# Designing a minibinder against an Arabidopsis lipid transfer protein

This site asks a binder to cover a long stretch of nonpolar side chains while accommodating the amides and loop backbone scattered among them, polar groups that are costly to bury without hydrogen-bond partners. The target is non-specific lipid transfer protein GPI-anchored 33 from Arabidopsis thaliana, and the binder is an 84-residue protein that meets it with two helices. All structures and binding effects here come from computation, not measurement.

Target sequence: QSMPPMPKFNPVCALADLPNIVQLCYFNLDLTPSEECCNDLKSSSTIQVNCLCDNFIAHPSNGNISQARYDLVNSACGVADKFACKGG

Starting binder: MLTKKEIKEKLKLYRAQLSHIQTFAQMTRNTIKKFERKIEENKGKDDAYVKYVKEKLKFVKGALKFLEEQIEEYKKLIRWLESQ

Structure prediction before any mutation:
């Protein structure tokens, strides 16, 4: 029996503090992002941005953060350009 | 054909990776419970807020489903390696 395919989720993403960012910024009920959220987004690495785009935003089957919430938070924190996902 | 050394190294890596993804999934389950409590606390008191929370909950549940699918894929990979 052949080796199963590699899972889609890149494990580097779990080590890049992405879970905390997702919960703090995108999976909360506040209408505006907190200062802590914005600071975390501003300090995010290219790796963390790519992880968000690749796993949570860029594909309809993986659309686990609404595009509207993503855009609202990123714009409010002044990081919209940095967090723009390149379209597939 | 993987060597015994390669299998051992991959198992160590993938088990660590599975543990990290399981933690992410548990954080997401905790958020779902939090939102469900908010819905129950506000039902009949603030129906607009309940509707808002229900809409947000839909996306968090989608995230959990994605993470659970990835966990199962890692488990399949680990089981295959263990059988080699």
């Amino acid at each position: 029996q052949s080796m199963p395919p590699m899972p889609k989720f890149n494990p580097v993403c779990a080590l890049a503090d992405l879970p905390n960012i997702v919960q703090l910024c995108y999976f909360n009920l506040d209408l505006t992002p907190s200062e802590e959220c914005c600071n975390d987004l501003k300090s995010s690495s290219t790796i963390q941005v790519n992880c968000l785009c690749d796993n949570f935003i860029a594909h309809p089957s993986n659309g686990n953060i609404s595009q509207a919430r993503y855009d609202l938070v990123n714009s409010a924190c002044g990081v919209a350009d940095k967090f723009a996902c390149k379209g597939g | 054909m993987l060597t015994k050394k390669e299998i051992k190294e991959k198992l160590k890596l993938y088990r660590a990776q599975l543990s990290h993804i399981q933690t992410f999934a548990q954080m997401t389950r905790n958020t779902i419970k939090k939102f469900e409590r908010k819905i129950e606390e506000n039902k009949g008191k603030d129906d607009a807020y309940v509707k808002y929370v229900k809409e947000k909950l839909k996306f968090v549940k989608g995230a959990l489903k994605f993470l659970e699918e990835q966990i199962e894929e890692y488990k399949k990979l680990i089981r295959w390696l263990e059988s080699q």

Each candidate is made from and compared with the baseline, the best design so far. Replacements are always in the binder, and target residues are labelled as such.

1. With H20R/F24W/V53L, predicted affinity probably falls. On helix 1, W24 keeps the phenylalanine's contacts with target P19, V22 and F56 and adds target F9, L18 and Q23. R20 still lies against target L15, and L53, on helix 2, against target L29. However, binder Y52 loses its packing and hydrogen bond with that leucine, which may offset the larger ring's reach. The starting design remains the baseline.

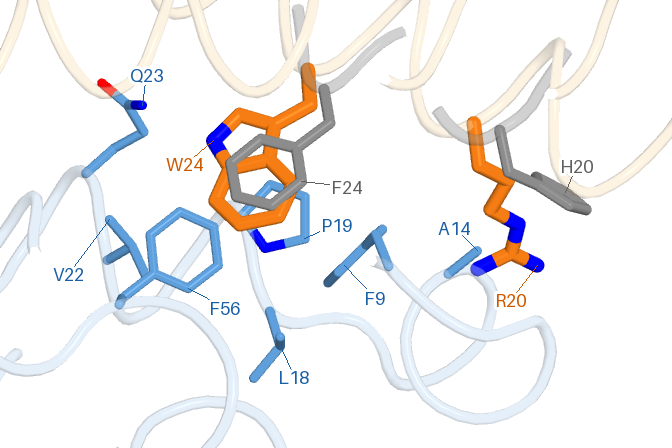
F24W and H20R near target F9, A14, L18 and F56, with old side chains gray, new ones orange and target residues blue. These views use one predicted model apiece and draw its polar contacts as dashes; the text follows the consensus of the predictions, so the two can differ.

2. F24W alone leaves predicted binding about the same. The indole again extends to target F9 and L18, but added contact brings no clear benefit, and it is not kept. The probable loss in candidate 1 therefore seems to involve H20R or V53L.

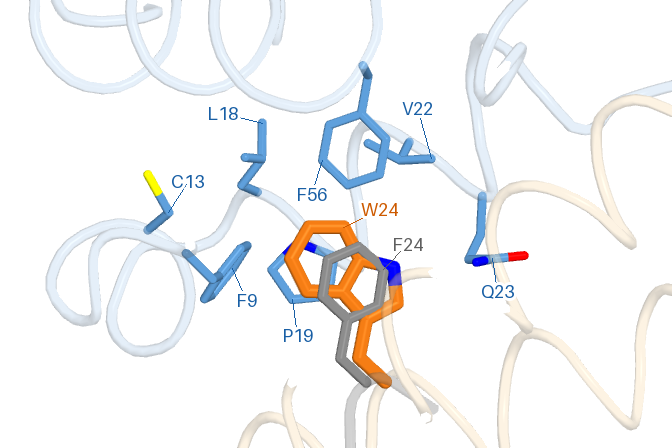
F24W among target F9, L18, P19, V22 and F56.

3. F24W/F35I/F59I is predicted to impair binding severely. In the baseline, binder F35 rests against target N28 and L29, and F59 against target N64 and S66. The candidate cannot be placed reliably on the target, so its contacts are unknown. Trading two flat rings for smaller, branched side chains may remove support along these loops.

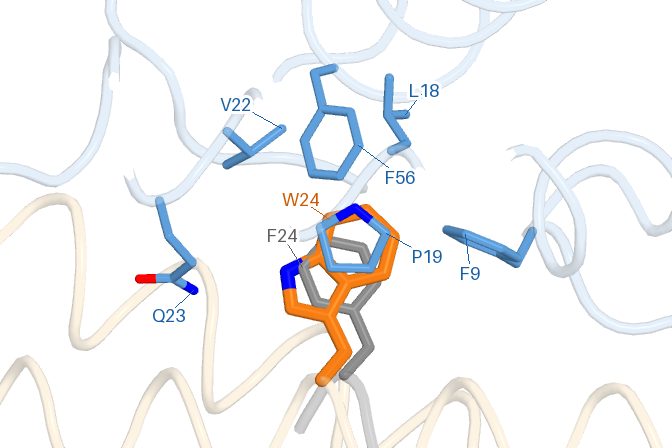
The F24W replacement, with target F9, L18, V22 and F56.

4. F24W/K34Y/K56R comes out ahead in the prediction. W24 spans the same nonpolar patch as before, and Y34 reaches target L29, where the lysine had no lasting contact. R56 keeps its predecessor's contact with that leucine and hydrogen-bonds to the backbone of target Y26 and N28, despite approaching the positive charge of target R69. Since F24W alone is neutral, the gain plausibly needs one or both companions. All three enter the baseline.

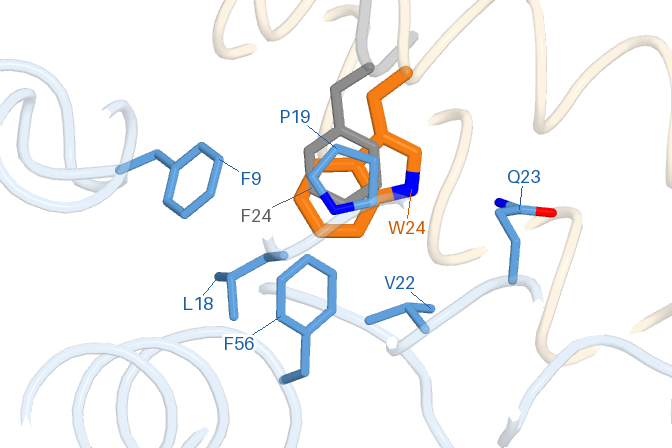
F24W beside target F9, L18, P19 and F56.

5. Q17A/F59I/V60P is predicted to boost binding. A17 retains contact with target P11 but gives up target A14. On helix 2, I59 keeps target N64 and exchanges target S66 for F27, a ring that P60 touches as the valine did. A nonpolar partner should suit isoleucine, while proline ordinarily strains a helix, but their effects cannot be separated. All three are carried forward.

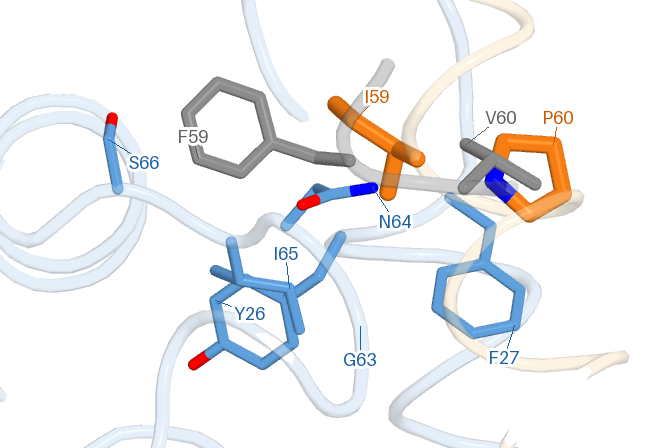
F59I and V60P near target F27, N64 and S66.

6. The predicted effect of I21Y/R56Q/L77F is negative. Y21 adds hydrogen bonds to the backbone of target N10 and A14, Q56 replaces the like-charge encounter with target R69 by a hydrogen bond, and F77 covers the same N-terminal target residues as the leucine. These apparently favorable contacts do not explain the result, though packing is lost elsewhere, including that of P60 against target F27.

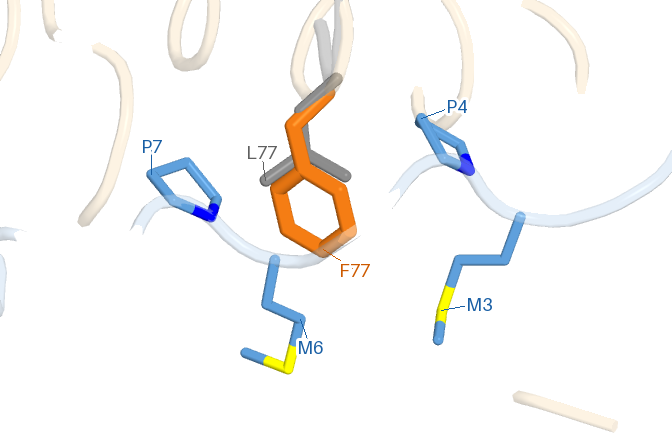
L77F against target M3, P4, M6 and P7.

7. G62S makes little difference to predicted affinity. The glycine on helix 2 only grazes the target, whereas serine meets target G63 and hydrogen-bonds to target N64. Hydrogen bonds from binder T31 and K58 disappear, perhaps cancelling the gain, and the baseline keeps glycine.

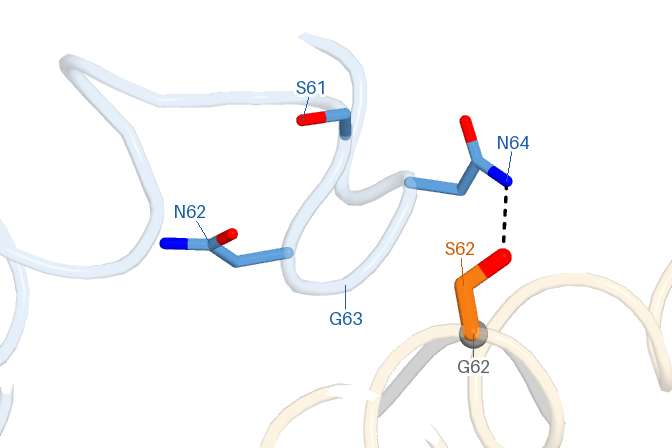
G62S beside target S61, N62, G63 and N64.

8. F66H is predicted to diminish binding. Histidine stays against target F56 and N62 and gains a hydrogen bond to the latter's backbone, but loses target F9. This helix 2 position seems better served by a nonpolar ring touching both target phenylalanines than by a polar one that costs more to bury.

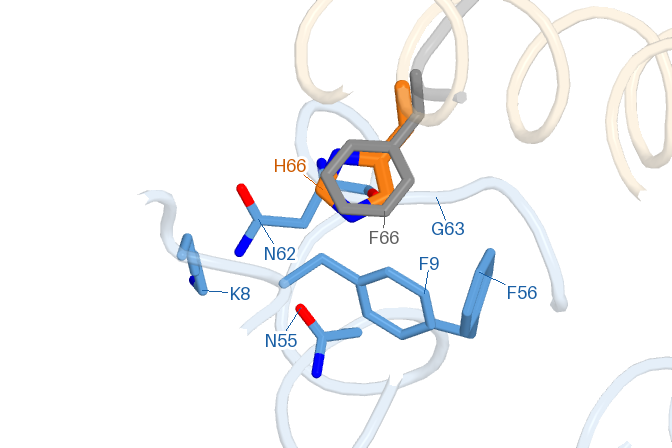
F66H with target F9, N55, F56 and N62.

9. Predicted affinity falls sharply with A17M/W24I/M27F. In the baseline, A17 touches target P11, W24 covers the central nonpolar patch, and M27 lies on target P19 and Q23. No dependable arrangement of the new complex emerges. Losing the indole is a plausible cause, although the two enlarged side chains could also contribute.

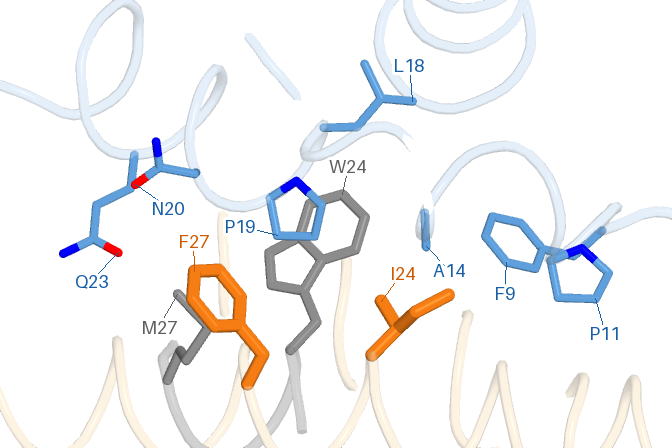
W24I and M27F with target F9, L18, P19 and Q23.

10. A63V is predicted to improve binding. The alanine on helix 2 touches only target F27, while valine reaches both F27 and F56 of the target. Its two extra methyl groups probably fill space between these rings, outweighing valine's weaker preference for helices. Binder F66 also gains contact with target N55, and Y74 with target F9. V63 joins the baseline.

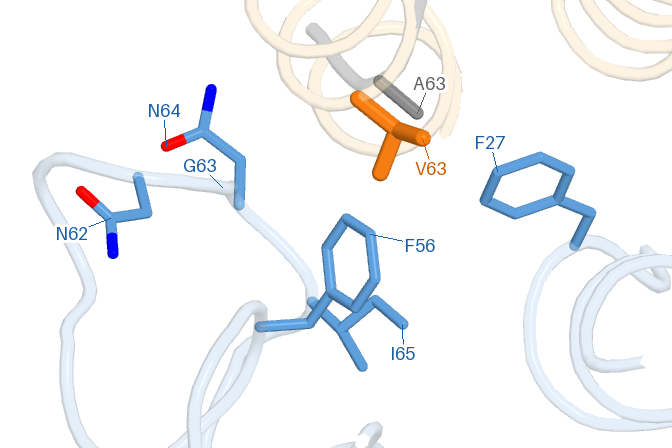
A63V near target F27, F56 and N62.

11. H20E/I21L/P60W comes out far behind in the prediction. Each position keeps its partners: target L15 for E20, target F9 and A14 for L21, and target F27 for W60. Elsewhere, binder M27 and T28 lose packing. A charge beside a leucine, or a bulky indole in proline's place, may disturb the fit, but no single cause is isolated.

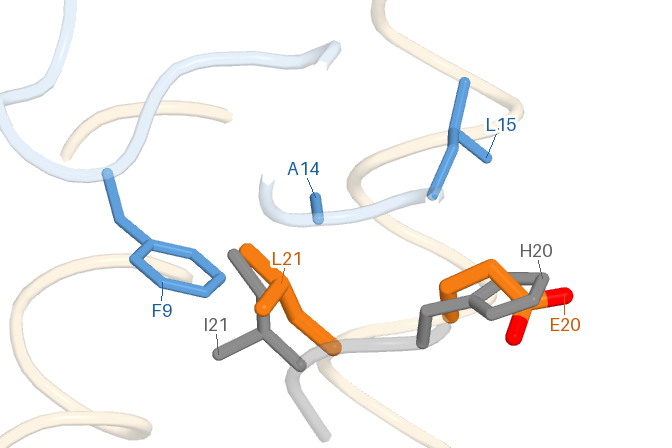
I21L and H20E beside target F9, A14 and L15.

12. W24I alone has a strongly negative predicted effect. Tryptophan touches target F9, L18, P19, V22 and F56, whereas isoleucine reaches only the proline, and neighboring binder M27 and T28 lose packing too. Hydrophobicity is apparently insufficient without the breadth of a ring. This replacement could also account for much of the loss in candidate 9.

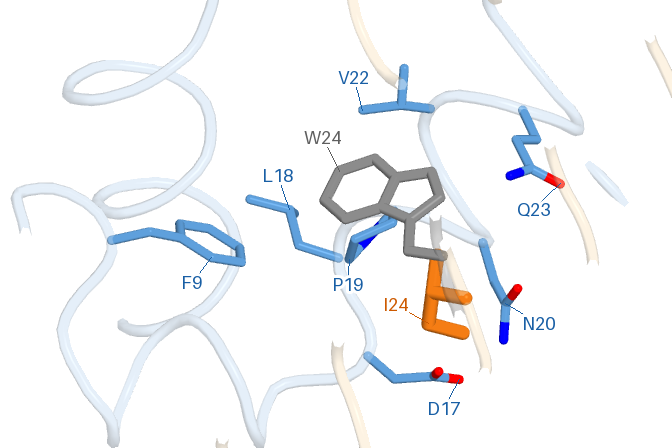
W24I with target F9, L18, P19 and V22.

13. L13K/H20W/M27N is predicted to diminish binding greatly. K13 and W20 still meet target P11 and L15, respectively, but N27 loses the methionine's hold on target P19 and Q23. Binder Y52 also parts from target L29. A short, polar amide is probably a poor cover for a proline ring, though the other replacements may share responsibility.

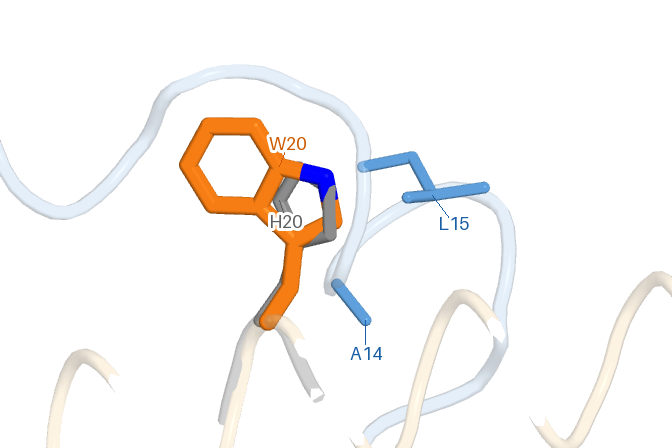
H20W next to target A14 and L15.

14. Y74F comes out about level in the prediction. The ring on helix 2 stays against target P7 and P11, while contact with target F9, including the hydroxyl's bond to its backbone, disappears. Packing against the prolines may matter more than that bond. The baseline retains tyrosine.

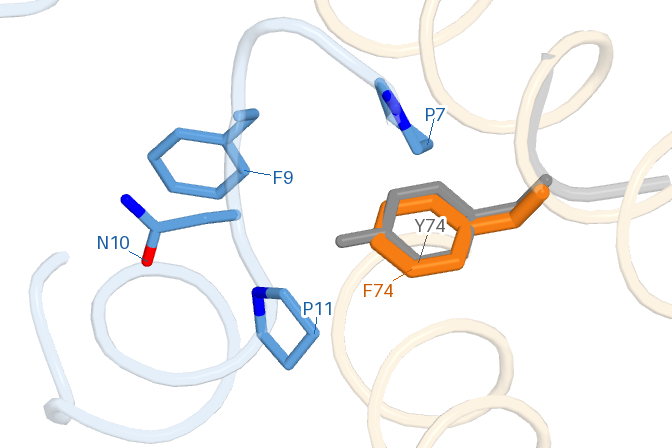
Y74F among target P7, F9, N10 and P11.

15. With R56K, predicted affinity holds steady. Lysine preserves the hydrogen bond to the backbone of target N28 and the contact with target L29, and remains near the like charge of target R69. Either long hydrogen-bond donor appears adequate in this setting, and arginine stays.

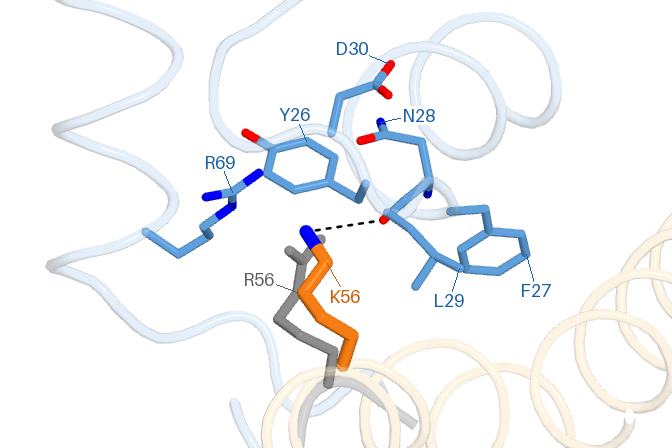
R56K near target N28, L29 and R69.

16. W24L/G62H/Q70M is predicted to impair binding heavily. L24 holds target P19 and F56 but loses target F9, L18 and V22. M70 lies along target K8 and F9 without the glutamine's hydrogen bonds to their backbone. H62 gains a bond to the backbone of target G63, apparently too little to compensate. The result fits a need for a ring at binder position 24, though Q70M may add to the cost.

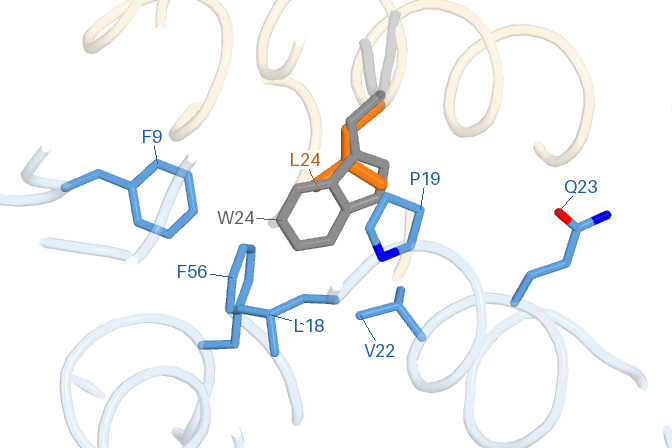
W24L with target F9, L18, P19, V22 and F56.

17. The predicted effect of I59L is neutral. Leucine keeps target F27 and I65, leaves target R69 and picks up target Y26 and N64. The position seems to tolerate either branching pattern, and the baseline is unchanged.

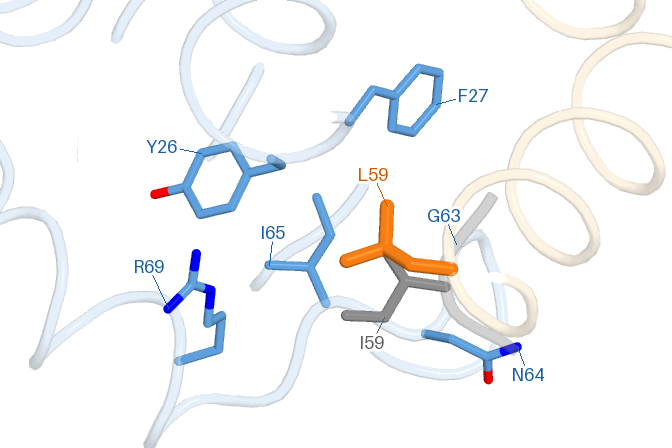
I59L among target Y26, F27, N64, I65 and R69.

The best design overall is candidate 10, which carries Q17A/F24W/K34Y/K56R/F59I/V60P/A63V. It comes out far ahead of the starting binder in the prediction, and its interface is modelled with confidence.

Final binder: MLTKKEIKEKLKLYRAALSHIQTWAQMTRNTIKYFERKIEENKGKDDAYVKYVKERLKIPKGVLKFLEEQIEEYKKLIRWLESQ

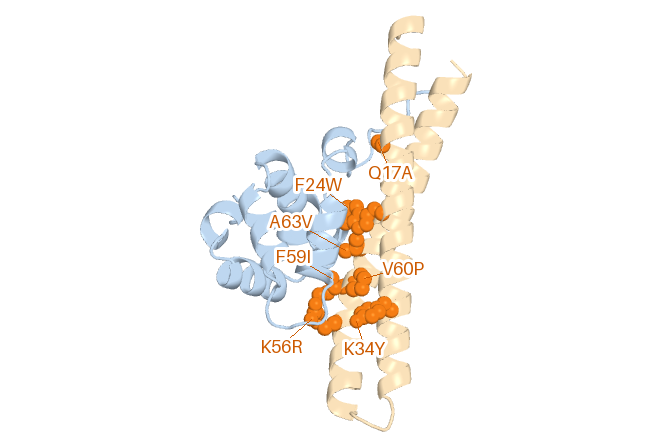
The final complex, with the target pale blue, the binder pale orange and side chains that differ from the start as orange spheres.

The predictions favor a binder with a closely fitted nonpolar center. Position 24 needs a broad aromatic side chain over target P19, V22 and F56: tryptophan and phenylalanine perform alike in the starting design, while every candidate with isoleucine or leucine there falls far behind. On helix 2, valine is preferred to alanine at 63, bridging target F27 and F56, and phenylalanine to histidine at 66, bridging target F9 and F56.

Around this center, the favored design has A17, M27, Y34 and P60, with Q70 bonding to the target's loop backbone, although the evidence for these comes only from combined replacements. There is latitude at binder position 56 (arginine or lysine), 59 (isoleucine or leucine) and 74 (tyrosine or phenylalanine). The predictions argue against shrinking the central aromatic side chain or trading nonpolar packing for an extra hydrogen bond, and they suggest caution with binder H20 and I21, whose replacements appear only in candidates that fall, or probably fall, behind.